Engineer: This site on a VapC family toxin, from a type II toxin-antitoxin system of Oscillatoriales, mixes aromatic and aliphatic side chains with charged and polar groups. How can a minibinder cover the greasy parts while satisfying the polar ones?

The target: MQALLDTNAFLFWTTNDLKLSSAARNLISNRQNEIFFSIVSAWEIVIKAQISKLSLPDSPEIYIPSRVSYYGFTPLEITMKDVLQIWHLETHHNDPFDRLLIAQAIVNNLPIITADSKFYLYDVTVIW

The starting binder: QSEEEILEEQHPNRAREISRVAKERRKNASSPEEKKRIIAEAIRLLDRADERFDRELEEIERRQQ

The predicted pose of the binder on its target:
């Protein structure tokens, strides 16, 4: 099974946070599943760390590649098609990082692992 | 069935139902303004459901420590 992590799901997993649901934990921990980590989430983490809204045990330039490699997550690049898909999204969801993740999930036909129930309003499969 | 298992089952079902009702109402709405109100209400309900889930999960975990 293939799935896309949202940013918080990545952070909950890599910090072993109990807020990660049993379903999400089981999915991510199963080595037969391909778990995607988007460059969008890397960008969000860098920004939040720079403005002190996120505290990590290492800088993002160490933390992100090391955890992506260690857990065998597949980096997902941002494409023109992903960006243009945003044009077709409902405009009620304001976070630009979330909107691009949703667009990537749609374009790549990927379920998304997220605690944010607002994702149910879009044409994506939500896992939590 | 544990409290945590019940909560983890009930929350996704509630979120799916809120979303289903909102999508149905939006499909039948007669104006862009009505569609916006329907979605705004759904967002508010989904945010409240997420906050309730987090609060209840934290409470369960506190009692188990």
């Amino acid at each position: 099974m293939q799935a896309l992590l949202d940013t918080n799901a990545f952070l909950f997993w890599t910090t072993n946070d109990l807020k990660l649901s049993s379903a999400a934990r089981n999915l991510i921990s199963n080595r037969q599943n391909e778990i995607f980590f988007s460059i969008v989430s890397a960008w969000e983490i860098v920004i939040k760390a720079q403005i002190s809204k996120l505290s990590l045990p290492d800088s993002p330039e160490i933390y992100i590649p090391s955890r992506v490699s260690y857990y065998g997550f597949t980096p997902l690049e941002i494409t023109m098609k992903d960006v243009l898909q945003i044009w077709h999204l409902e405009t009620h969801h304001n976070d630009p990082f979330d909107r691009l993740l949703i667009a990537q999930a749609i374009v790549n036909n990927l379920p998304i692992i997220t605690a944010d129930s607002k994702f149910y309003l879009y044409d994506v499969t939500v896992i939590w | 069935q544990s409290e945590e298992e019940i909560l983890e089952e009930q929350h996704p079902n509630r979120a799916r139902e809120i979303s289903r009702v909102a999508k149905e109402r939006r499909k039948n709405a007669s104006s862009p303004e009505e569609k916006k109100r329907i979605i705004a209400e759904a967002i508010r309900l989904l945010d409240r459901a997420d906050e309730r889930f987090d609060r209840e999960l934290e409470e369960i975990e506190r009692r188990q420590q």

Analyst: The structures and outcomes here all come from prediction, not measurement. Mutations are in the binder, which reaches the site with two helices, and each step is compared with the baseline, the best design so far.

Engineer: What does D50L/E58Y do?

Analyst: On the second helix, D50 hydrogen-bonds to the side chain and backbone of target S117, while E58 grazes target K19. The calculation strongly disfavors the pair, and no reliable pose emerges. Leucine cannot replace those hydrogen bonds, which may contribute.

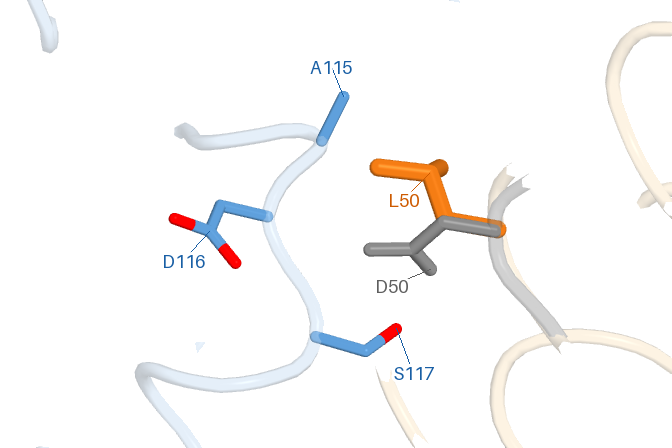
D50L overlaid on the earlier pose near target A115, D116 and S117, with the old side chain gray, the new orange and the target blue. Each close-up shows one of several predicted models, with close polar atoms joined by dashes; a bond that most other predictions lack is treated as absent in the text.

Engineer: And R16K/I43D?

Analyst: R16, on the first helix, rests against target Y120, and I43, on the second, against target H92 and K118. This is heavily disfavored, with no dependable placement. Putting a carboxylate where isoleucine packed is plausibly costly.

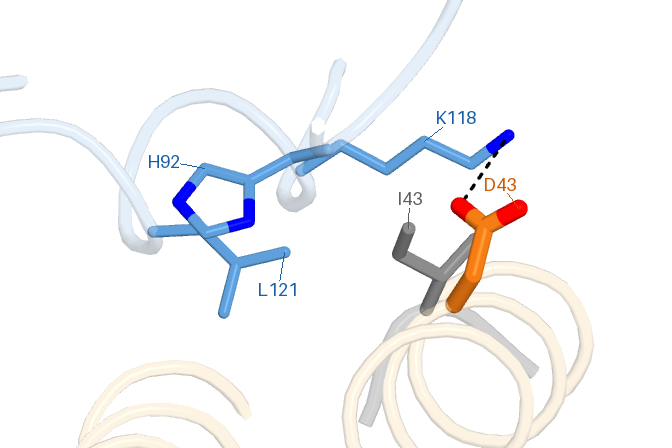
I43D beside target H92, K118 and L121.

Engineer: What about P12G/D50I?

Analyst: P12 brushes target Y120 and W128, and D50 bonds to target S117. The calculation disfavors this by a wide margin, leaving the pose uncertain. Losing aspartate's hydrogen bonds is again a suspect, though glycine may also loosen the helix.

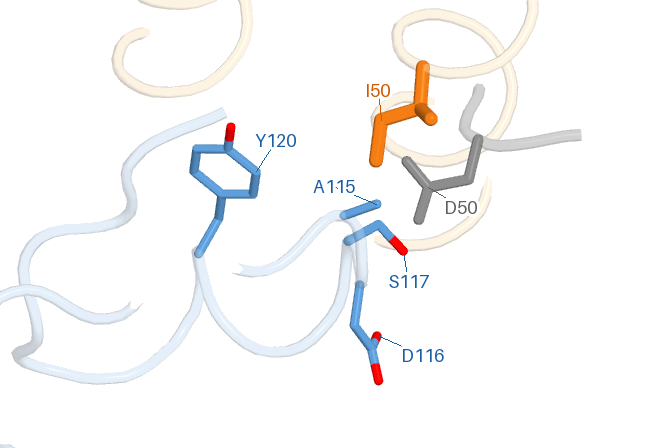
D50I with target A115, D116, S117 and Y120.

Engineer: How does K23L/D50M/E58Q/E61D fare?

Analyst: K23 bonds to the backbone of target Y120 and touches target L121. D50 holds target S117, E58 grazes target K19, and E61 meets target L18. The set is strongly disfavored and has no trustworthy pose. It also removes D50, but four mutations obscure the cause.

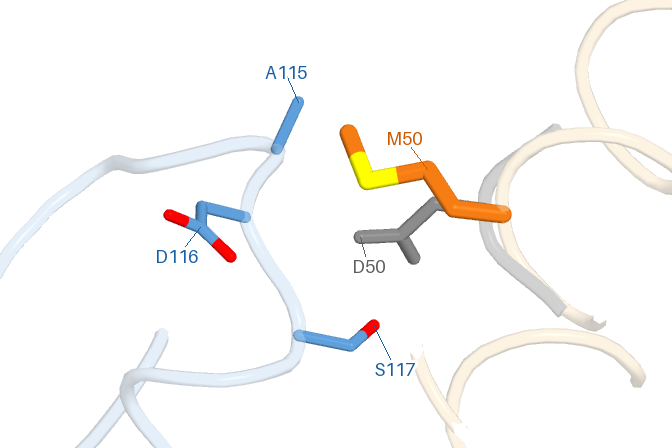
D50M overlaid on the earlier pose, with target A115, D116 and S117.

Engineer: What happens with A15V/R16F?

Analyst: Both original residues lie against target Y120. The calculation sharply disfavors the change. V15 contacts target S117 and Y120, F16 finds no steady partner, and binder H11 and S19 lose their hydrogen bonds. Added bulk may displace the first helix.

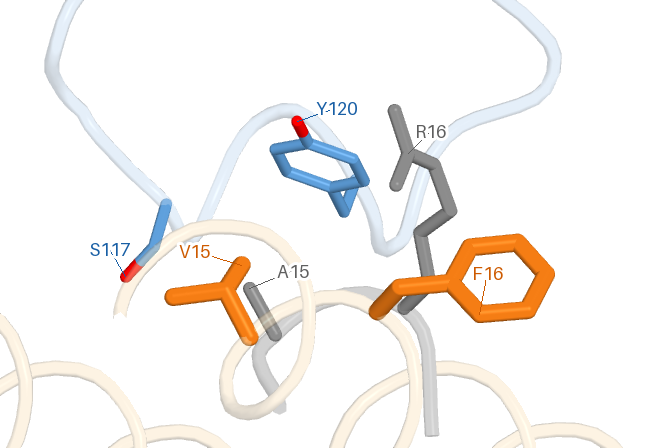
A15V/R16F near target S117 and Y120.

Engineer: And H11K/K23L?

Analyst: H11 hydrogen-bonds to target S117, while K23 bonds to target Y120's backbone and touches target L121. The pair is strongly favored and becomes the baseline. K11 bonds to target A115's backbone and lies against target W128, and L23 keeps the contact with target L121. Binder S19 loses its hydrogen bond and E61 its packing. Lysine's reach and leucine's nonpolar match could both help.

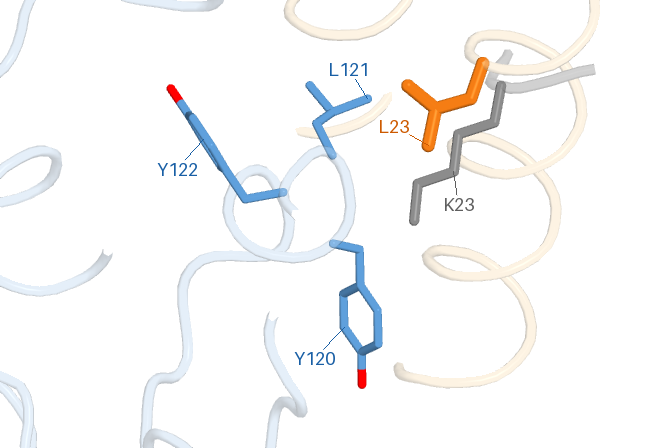
K23L beside target Y120, L121 and Y122.

Engineer: From there, what about K11R/P12V/S19A/I43Y?

Analyst: K11 engages target A115 and W128. P12 skims target Y120, S19 rests on it, and I43 contacts target H92, H93 and K118. The calculation disfavors this set. R11 keeps the backbone bond but leaves target W128, which V12 now touches, and A19 retains its packing. Y43 adds contact with target L121 and a bond to target Y122, while binder E8 trades its bond to target S22 for one to target W128. These mixed changes don't clearly explain the result.

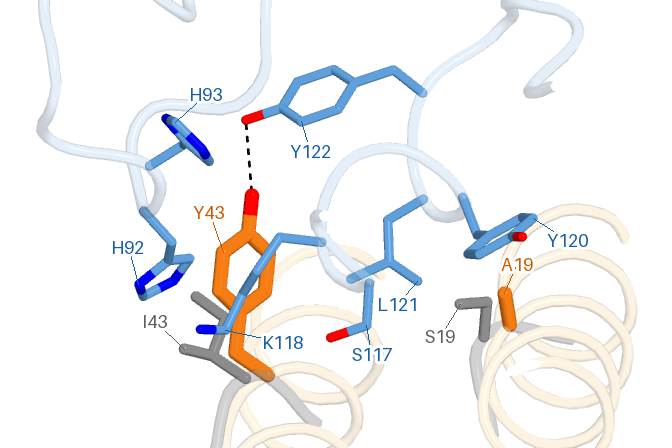
I43Y/S19A with target H92, H93, S117, K118, Y120, L121 and Y122.

Engineer: What comes of P12G/A15T/S19P/I43V?

Analyst: P12, A15 and S19 face target Y120, and I43 meets target H92, H93 and K118. The combination is heavily disfavored, without a reliable pose. Proline at 19 could disrupt the helix, since it lacks a backbone hydrogen-bond donor.

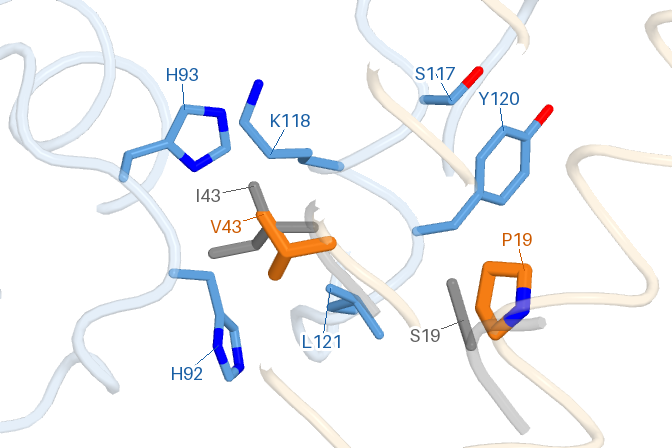
I43V/S19P among target H92, H93, S117, K118, Y120 and L121.

Engineer: And E8D/L46R?

Analyst: E8 bonds to target S22, and L46 nestles against target S117, K118 and L121. The calculation strongly disfavors this and cannot place the binder with confidence. Arginine probably suits that spot poorly, bringing positive charge beside a lysine.

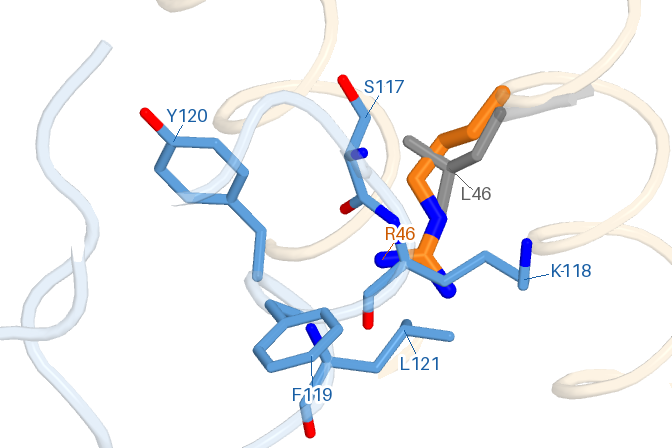
L46R overlaid on the earlier pose, with target S117 through L121.

Engineer: How about A15I/R16G/I39Y/L46V?

Analyst: A15 and R16 touch target Y120, I39 touches target H92, and L46 meets target S117, K118 and L121. This is disfavored by a large margin, and its pose is unresolved. Crowding at 15 and shortened reach at 16 and 46 are possible causes.

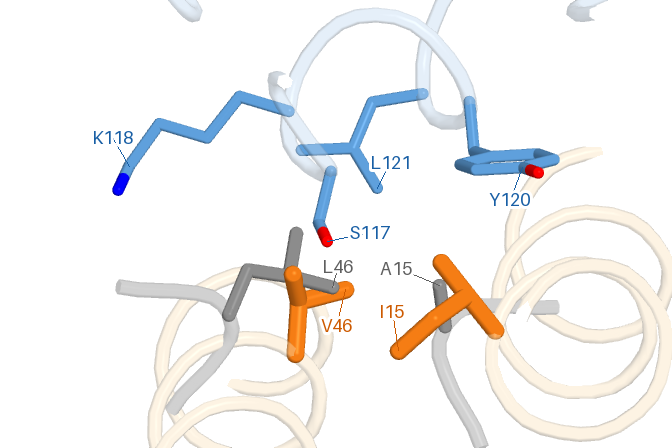
L46V/A15I near target S117, K118, Y120 and L121.

Engineer: What does A15H/R16A give?

Analyst: Both residues being replaced sit against target Y120. The pair is sharply disfavored, with no dependable pose. Histidine may be too large, while alanine gives up arginine's long packing surface.

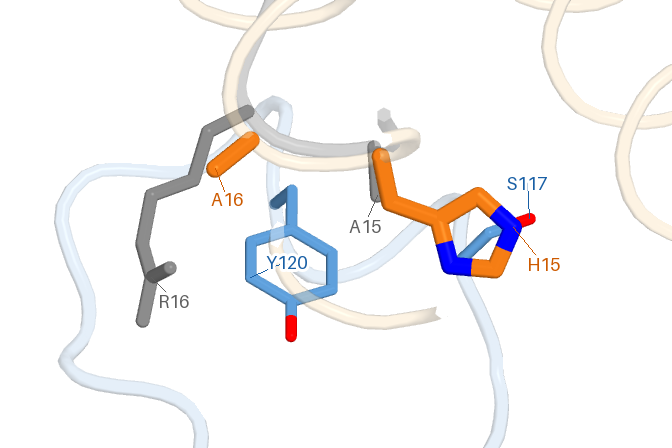
A15H/R16A beside target S117 and Y120.

Engineer: And S19V/L23I/R26L/I43E?

Analyst: S19 touches target Y120, L23 touches target L121, R26 forms a salt bridge with target E90, and I43 meets target H92, H93 and K118. The calculation strongly disfavors the set. V19 keeps its contact and E43 bonds to target H92, but I23 and L26 have no steady partners, and binder I39 loses its packing. The new bond apparently cannot offset those losses.

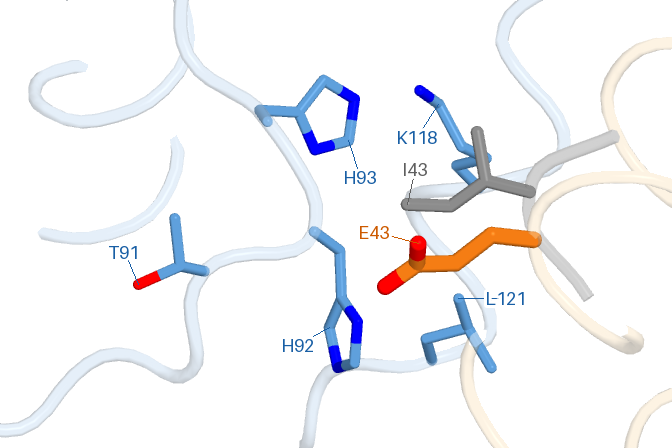
I43E with target T91, H92, H93, K118 and L121.

Engineer: What about K11M/R16K/A29S/I43E?

Analyst: K11 engages target A115 and W128, R16 meets target Y120, and I43 meets target H92, H93 and K118. A29, in a loop, has no steady contact. The result is heavily disfavored. M11 only grazes target S117 and E43 loses target H93, while K16 keeps its packing and S29 stays clear. The missing backbone bond at 11 and the charge at 43 are likely liabilities.

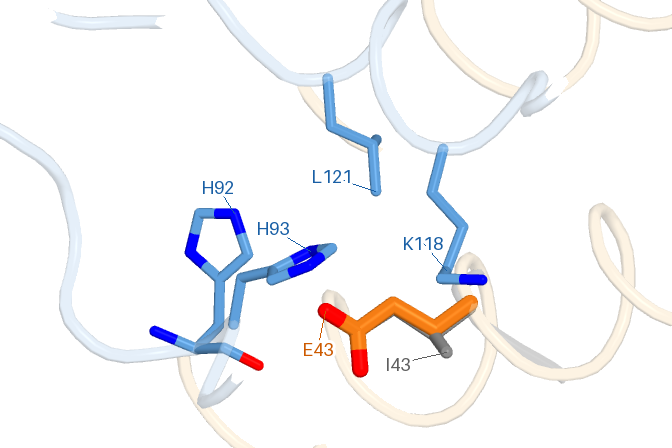
I43E near target H92, H93, K118 and L121.

Engineer: How does A15G/F53Y fare?

Analyst: A15 rests on target Y120, and F53 has no steady contact. The calculation favors this pair, making it the baseline. G15 lightly brushes target S117 and Y120, Y53 grazes target W128, and binder E61 regains target L18. Glycine may ease a tight approach, consistent with the disfavored larger residues there, but its effect is not isolated.

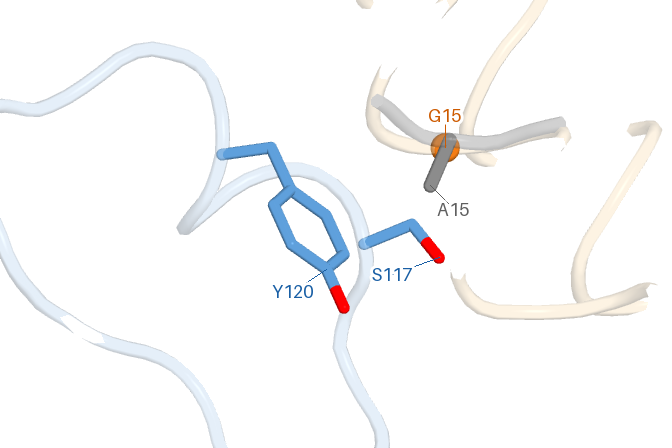
A15G beside target S117 and Y120.

Engineer: And R16D/S19E?

Analyst: R16 and S19 both lie against target Y120. This step is strongly disfavored and yields no reliable pose. Two carboxylates probably make poor partners for an aromatic ring and may repel each other.

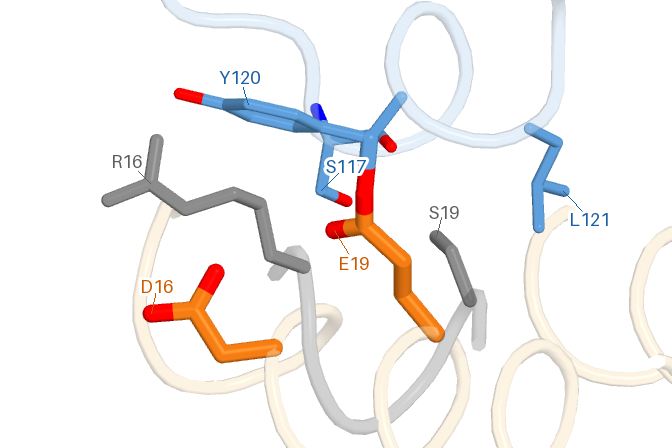
S19E/R16D with target S117, Y120 and L121.

Engineer: What happens with G15W/I39A?

Analyst: G15 skims target S117 and Y120, and I39 contacts target H92. The calculation heavily disfavors it, leaving the placement uncertain. Tryptophan likely overfills the gap, while alanine offers less packing.

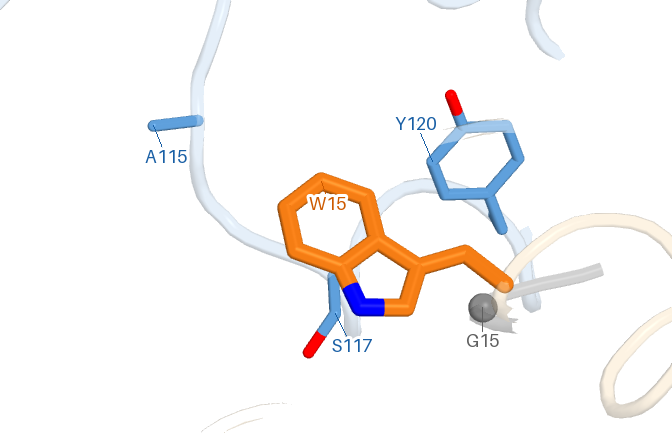
G15W near target A115, S117 and Y120.

Engineer: What about I39A/A42V/L57I/E61P?

Analyst: I39 meets target H92 and E61 target L18. A42 grazes target L121, and L57 grazes target L18 and K19. The set is sharply disfavored, with no trustworthy pose. Trimming I39 or distorting the helix end with proline could be responsible.

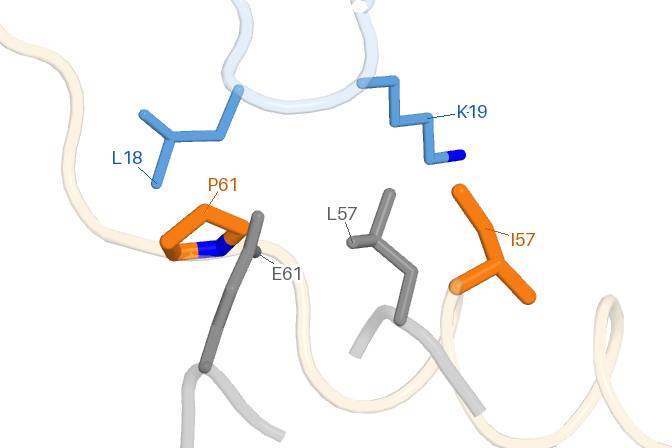
L57I/E61P overlaid on the earlier pose, with target L18 and K19.

Engineer: What does R16G/L46P do?

Analyst: R16 lies against target Y120, and L46 against target S117, K118 and L121. The calculation disfavors the pair by a wide margin and finds no dependable pose. Glycine has no side chain to offer the tyrosine, and proline probably kinks the second helix in the middle of the interface.

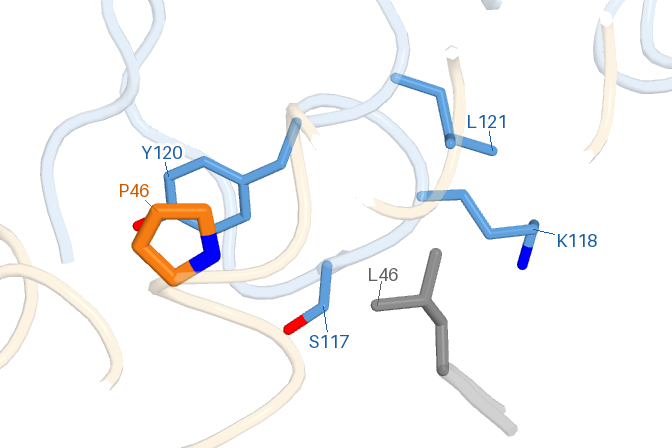
L46P overlaid on the earlier pose, with target S117, K118, Y120 and L121.

Engineer: And P12V/I43V/D54F/E61Q?

Analyst: P12 brushes target Y120, I43 meets target H92, H93 and K118, D54 has no steady contact, and E61 touches target L18. This is favored by the calculation and becomes the baseline. V12 reaches target W128, V43 keeps only target K118, F54 covers target K19 and A115, and Q61 adds a bond to target L18's backbone. Binder K11 gains a bond to target S117, and L57 settles against target K19. The broader interface may explain the gain, though no single mutation can be credited.

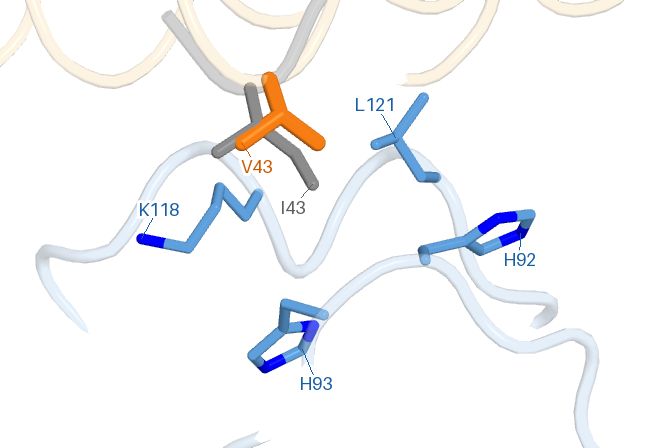
I43V beside target H92, H93, K118 and L121.

Engineer: Which design comes out best overall?

Analyst: The one carrying H11K/K23L, A15G/F53Y and P12V/I43V/D54F/E61Q. The calculation strongly favors it over the start and predicts its interface with confidence.

Its sequence: QSEEEILEEQKVNRGREISRVALERRKNASSPEEKKRIIAEAVRLLDRADERYFRELEEIQRRQQ

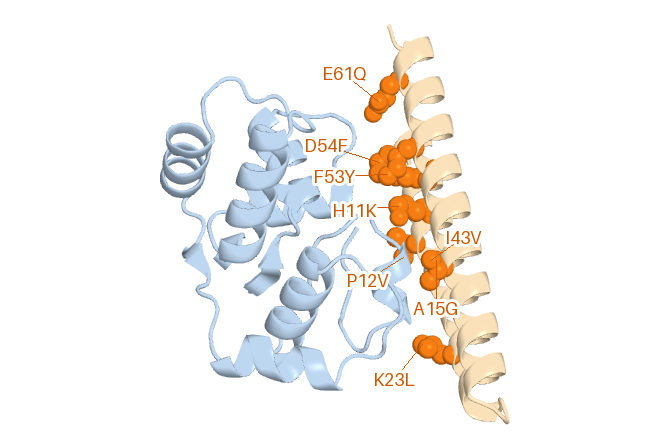
The whole final complex, with the target pale blue, the binder pale orange and the side chains that differ from the start as orange spheres.

Engineer: So what does this target want from a binder?

Analyst: The predictions favor a close fit around target S117 to L121. Binder D50 and K11 supply hydrogen bonds to target S117, and K11 also bonds to target A115's backbone. Aliphatic side chains at binder 23, 43 and 46 cover target K118 and L121, while tiny G15, long R16 and small S19 face target Y120. Salt bridges join binder R26 to target E90 and binder D47 to target K118.

Around that center, the favored design packs V12 against target W128, I39 against target H92, and F54 and L57 against target K19. Polar E8, Y53 and Q61 bond to target S22, W128 and L18, respectively.

The predictions argue against nonpolar replacements for D50, bulk at 15, carboxylates at 16, 19 or 43, arginine at 46, and new prolines in either helix. Because every step combines mutations, these preferences for individual positions remain inferences.